User: The target is a thioesterase domain-containing protein: MTGDTSPQTLIQTLGQHRLVLMEGGRAVIEYMAGMHMCHSGGVVQGGFVTGWIDAAMAHAVMSSAGRDVAPMSLDVKVSFFAPARPGLVVAEGWIEKGGKSTCFTEGVLRDGQGNVLAKASSTIRLIPLAKVEAGSRAALA

The starting nanobody, numbered sequentially along its chain, is: QVQLQESGGGLVQAGGSLRLSCAASGSIDSSYLMGWYRQAPGKQREFVAISYGTTRYYAGSVKGRFTISRDNAKNTVYLQMNSLEPEDTAVYYCNVRRGYDSYWGQGTQVTVSA

The two are predicted to dock like this:
Amino acid sequence: MTGDTSPQTLIQTLGQHRLVLMEGGRAVIEYMAGMHMCHSGGVVQGGFVTGWIDAAMAHAVMSSAGRDVAPMSLDVKVSFFAPARPGLVVAEGWIEKGGKSTCFTEGVLRDGQGNVLAKASSTIRLIPLAKVEAGSRAALA
Amino acid sequence: QVQLQESGGGLVQAGGSLRLSCAASGSIDSSYLMGWYRQAPGKQREFVAISYGTTRYYAGSVKGRFTISRDNAKNTVYLQMNSLEPEDTAVYYCNVRRGYDSYWGQGTQVTVSA
């Protein structure tokens, strides 16, 4: 009999421990990296590192944007400098250049001692929430 | 180029108070995160507190006893430490960062005797 896996939220899947700050075009999020995120060498898979910094950059945009928009990442580029390992890691994101509908963001991942593990950049588009609702209920003619 | 100078450490009995200061020189402004870390003997450096904008955030072990404050005009961050316990004994480090830039002070010793 196979075990059943309950659905997890994105926050739970990424191991979000605490939202430390989210204001002024900047966000800092603490994550607790677990063994389930690692390959056999005890090093966190790059996809989780990417997910952590991407979330921080998106939160940075949300810290400045109104609640009537949603951020949509158009790209994410990550440079990996050192391995991430189980334990506390801290992602920081910030708006490098903001615009009306497009934000250019940067991000960094640090370990619990403050050492840089990775850097990232992303282009984030702001999409009005009203447009999502209008487009989803198109009538059949 | 940012240089940090901590001060205010010393020896204090349990239950006492100390106030740490960290003055930053160079080109910093309100866009920098300023905060405190500490390292006890035989342990790794750990987060204590951070200040940015209106956000003041604390490690669980110091919340309610420590208060971080900041004077942006003087580029100085403070750590008021009340109700000190022997477990607070450590070298306290100032950290100032923005994005990829991160600067550390030399550290100031805090020793809390029983």

Expert: Every structure and effect on binding described here comes from computation, not experiment.

User: In the first round, is G99F with Y100R a gain or a loss for binding?

Expert: A predicted loss. In the parent's CDR3, Gly99 makes a backbone hydrogen bond to target Arg110, while Tyr100 rests against target Trp94, Val108 and Lys119 and hydrogen-bonds to Glu106 and the Ala120 backbone. The variant has no reliable placement, so its contacts cannot explain the loss.

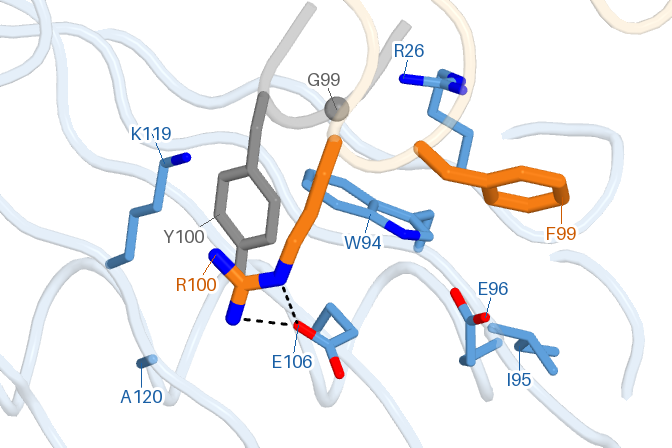
G99F and Y100R near target Trp94, Glu106 and Lys119, with old side chains gray, new ones orange and target residues blue. Dashes in these pictures mark polar contacts in a single prediction; the text counts only contacts that most of the models share.

User: Does R97G with Y100N reduce affinity?

Expert: Yes, predicted affinity falls sharply. Binder Arg97 forms a salt bridge with target Glu92, which glycine cannot do, and asparagine lacks tyrosine's broad ring. Either substitution could be responsible, and the variant's binding geometry is uncertain.

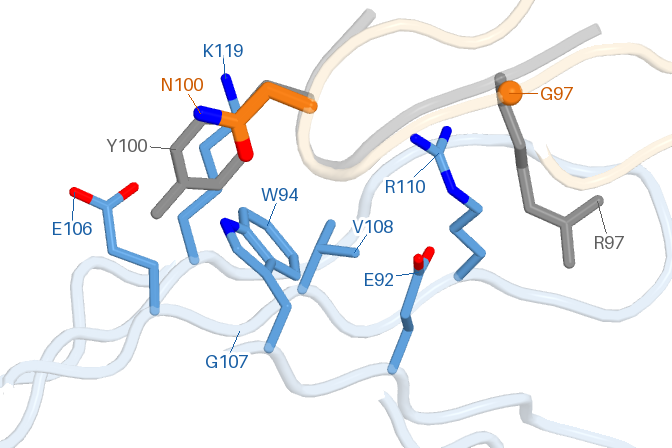
R97G and Y100N near target Glu92, Trp94 and Arg110.

User: How does S31Q rank against the parent sequence?

Expert: Level with it in predicted binding, so the parent stays. Serine and glutamine at this CDR1 position both merely graze target Arg26.

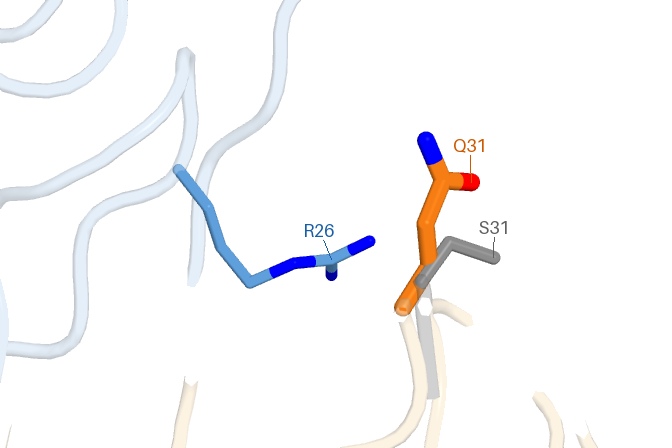
S31Q beside target Arg26.

User: Is L33G with G99S a gain or a loss?

Expert: A large predicted loss. Binder Leu33 lies against target Leu21 and Arg26. Glycine removes that side chain, while serine may crowd the CDR3 loop, but no dependable model of the variant confirms either explanation.

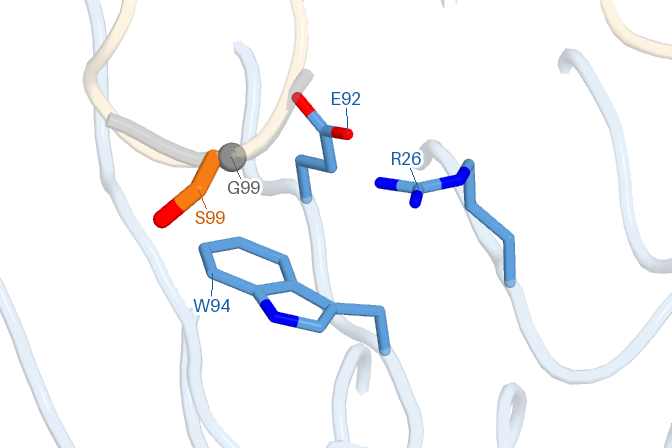
G99S near target Arg26, Glu92 and Trp94, with the variant overlaid on the parent's pose.

User: Does G99Y alone reduce affinity?

Expert: Yes, it is predicted to. The variant cannot be placed with confidence. Binder Gly99 reaches target Arg110 through its backbone, so a bulky ring may obstruct that approach or alter the loop's shape.

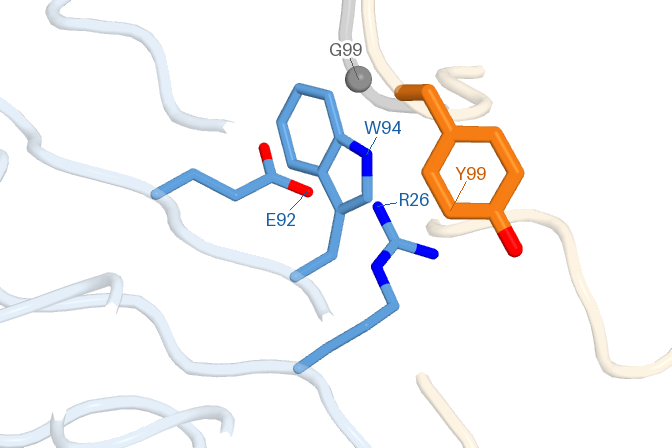
G99Y near target Arg26, Glu92 and Trp94.

User: Where does D29S with Y100W rank?

Expert: Below the parent sequence in predicted binding. Binder Asp29 has no consistent target contact, and tryptophan lacks the hydroxyl of binder Tyr100. That casts suspicion on Y100W, but the substitutions come together and the new contacts are unresolved.

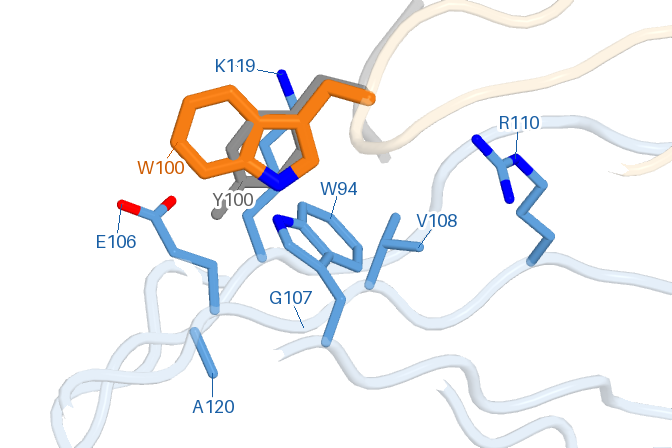
Y100W near target Trp94, Glu106 and Val108.

User: Would you call Y100M a gain or a loss?

Expert: A large predicted gain, and it enters the parent sequence. Methionine gives up tyrosine's hydrogen bonds and its contact with target Trp94, keeps Val108 and Lys119, and reaches Phe81 and Val116. A flexible, nonpolar side chain plausibly suits this hydrophobic patch better.

Elsewhere, binder Tyr37 now meets target Gln113 and Gly114, and binder Arg97 leans on target Arg110, although binder Tyr57 loses its hydrogen bond to target Arg18.

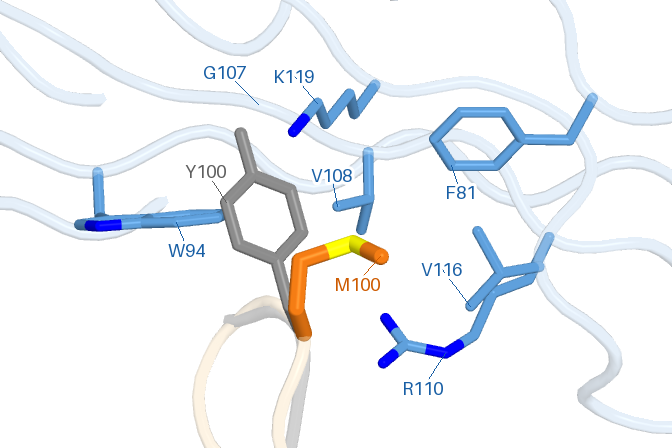
Y100M among target Phe81, Val108, Val116 and Lys119.

User: Does L33Y with T54R reduce affinity?

Expert: Yes, greatly, in the prediction. Binder Tyr33 keeps leucine's contact with target Arg26, adds Val28 and hydrogen-bonds to Glu92. Binder Tyr57 also regains its bond to target Arg18. In CDR2, however, Arg54 keeps only the backbone hydrogen bond to target Glu23, losing the one from threonine's side chain. That loss or crowding by the new ring may outweigh the added contacts.

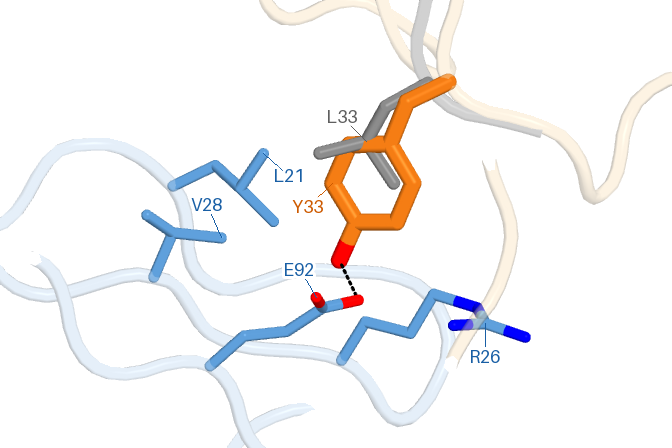
L33Y near target Leu21, Arg26, Val28 and Glu92.

User: How does G53R with T54S rank?

Expert: Above the parent sequence in predicted binding, so both carry forward. Binder Gly53 hardly reaches target Glu23, whereas arginine lies against Glu23 and Gly24, bringing positive charge near the acid. Binder Ser54 retains a hydroxyl and threonine's hydrogen bonding to target Glu23. The contacts point toward arginine as the benefit, though neither substitution is tested alone.

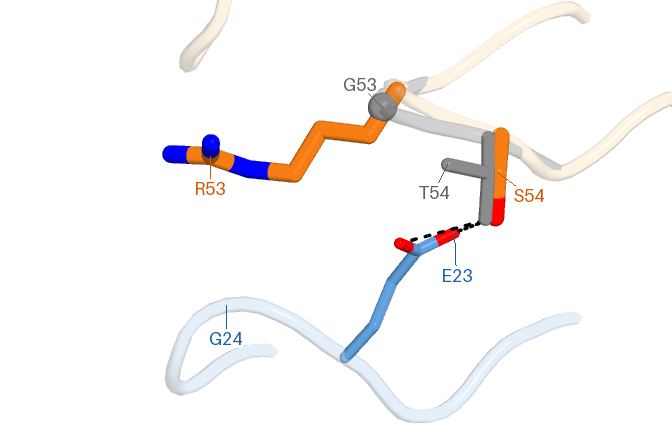
G53R and T54S beside target Glu23 and Gly24.

User: Is G99E a gain or a loss?

Expert: A large predicted loss. No trustworthy arrangement emerges to show what becomes of glycine's backbone bond to target Arg110. Repulsion from target Glu92 could contribute, but uncharged tyrosine also does poorly here, suggesting a problem of space or backbone shape.

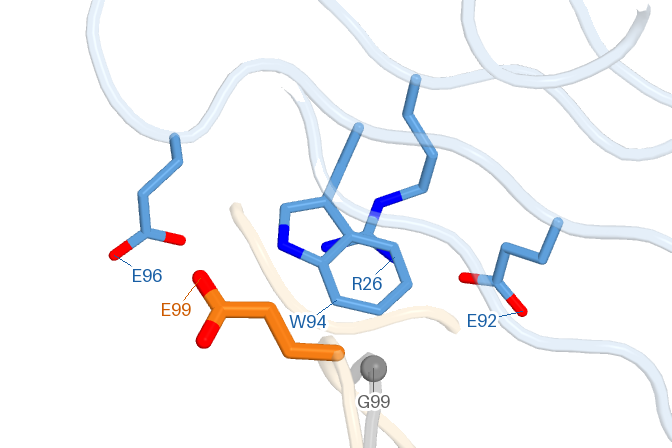
G99E near target Glu92, Trp94 and Glu96.

User: Does R53L with M100Y reduce affinity?

Expert: Yes, computed affinity drops steeply. Binder Leu53 still touches target Glu23 but loses Gly24 and carries no charge. Binder Tyr100 recovers its earlier hydrogen bonds while leaving target Phe81 and Val116. The binder's framework also loses contacts: Tyr37 with target Gln113 and Gly114, and Arg45 with the target's Gln113 backbone. This fits the earlier preference for methionine, though leucine may share the blame.

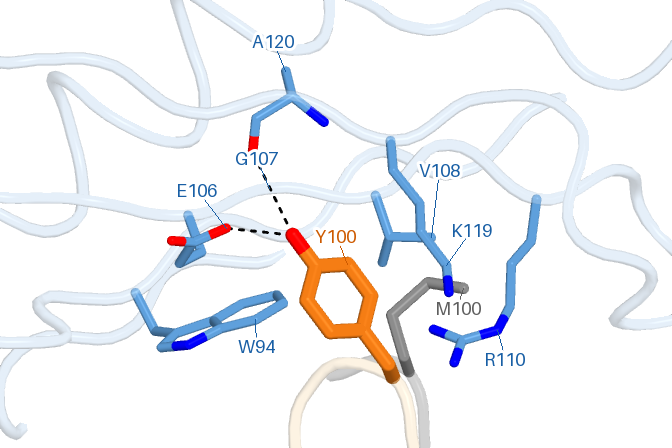
M100Y near target Trp94, Glu106 and Ala120.

User: Where does I50V with S102Q rank?

Expert: Above the parent sequence in modelled binding, and both are kept. Binder position 50 only brushes target Val20 with either residue. Binder Ser102 scarcely reaches target Arg110, whereas the longer glutamine hydrogen-bonds to it and to the target's Gly114 backbone. That is a plausible source of the gain, although the pair is not separated.

Binder Leu33 also gains contact with target Leu21, binder Arg45 settles against target Gln113, and binder Gly99 adds a backbone bond to target Glu92. Binder Met100 loses touch with target Lys119.

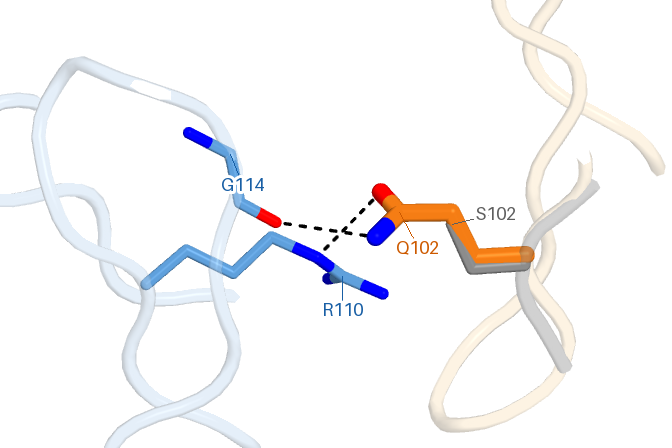
S102Q beside target Arg110 and Gly114.

User: Is S31E with S54F a gain or a loss?

Expert: A large predicted loss. Binder Ser31 is peripheral, but Ser54 hydrogen-bonds to target Glu23, which phenylalanine's side chain cannot do. That would echo the T54R round, but both involve paired substitutions, and this variant's position on the target is uncertain.

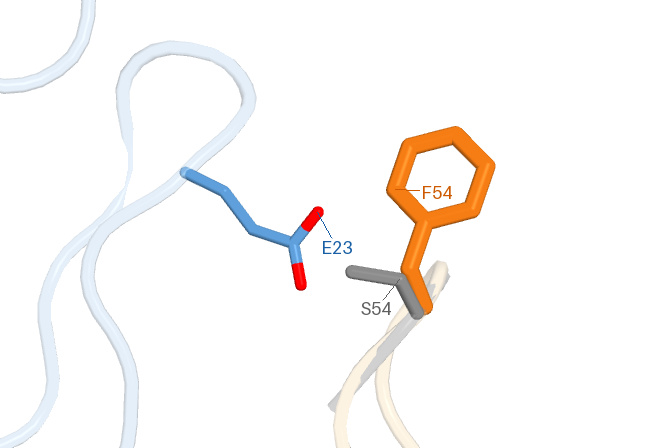
S54F beside target Glu23, with the variant overlaid on the parent's pose.

User: Does G99A reduce affinity?

Expert: Yes, the predicted reduction is large. Binder Ala99 touches target Trp94 and keeps the backbone bond to Arg110, but loses the one to Glu92. Binder Tyr37 and Arg45 lose their packing against the target's Gln113 loop. New contacts, binder Tyr57 against target Arg18 and a salt bridge from binder Arg97 to target Glu92, do not compensate. Even a methyl group seems enough to shift how the binder sits.

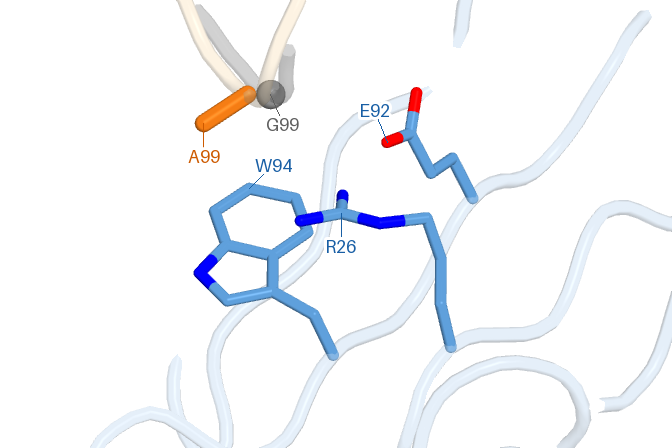
G99A near target Arg26, Glu92 and Trp94.

User: How does R53G with M100Y rank?

Expert: Below the parent sequence in predicted binding. Glycine gives up arginine's packing against target Glu23 and Gly24, and tyrosine again trades target Phe81 and Val116 for Trp94, Glu106, Lys119 and Ala120. Binder Arg97 gains a salt bridge to target Glu92 but stops resting on Arg110. Both reversions may contribute.

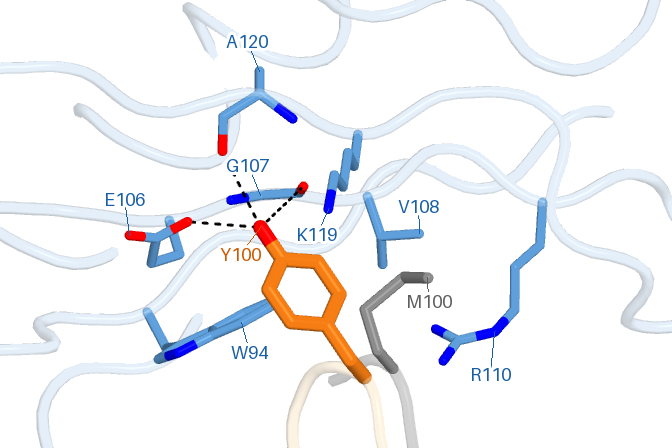
M100Y near target Trp94, Glu106 and Lys119.

User: Which design is best overall, and what does this target want from a binder?

Expert: The best carries I50V, G53R, T54S, Y100M and S102Q. It has a confidently modelled interface and is predicted to bind far better than the start. Its sequence is: QVQLQESGGGLVQAGGSLRLSCAASGSIDSSYLMGWYRQAPGKQREFVAVSYRSTRYYAGSVKGRFTISRDNAKNTVYLQMNSLEPEDTAVYYCNVRRGMDQYWGQGTQVTVSA

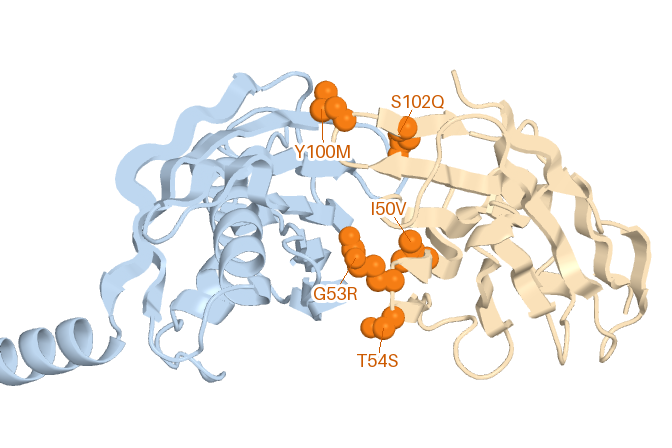
The final complex, with the target pale blue, the binder pale orange and the substituted side chains as orange spheres.

In CDR3, the predictions favor glycine at 99, bonding through its backbone to target Glu92 and Arg110, and flexible, nonpolar methionine at 100, against target Phe81, Val108 and Val116. Single substitutions support both.

On paired evidence, they favor glutamine's long polar side chain at 102, reaching target Arg110 and Gly114, and arginine at 53 with a small hydroxyl residue at 54, facing target Glu23. Binder Leu33, Tyr52 and Thr55 cover target Leu21, binder Tyr57 meets target Val20 and Glu30, and framework Tyr37, Gln44 and Arg45 hold the target's Gln113 loop.

The predictions disfavor every replacement tried at 99, a return to tyrosine at 100 and, less certainly, bulky residues at 54 or replacing binder Leu33.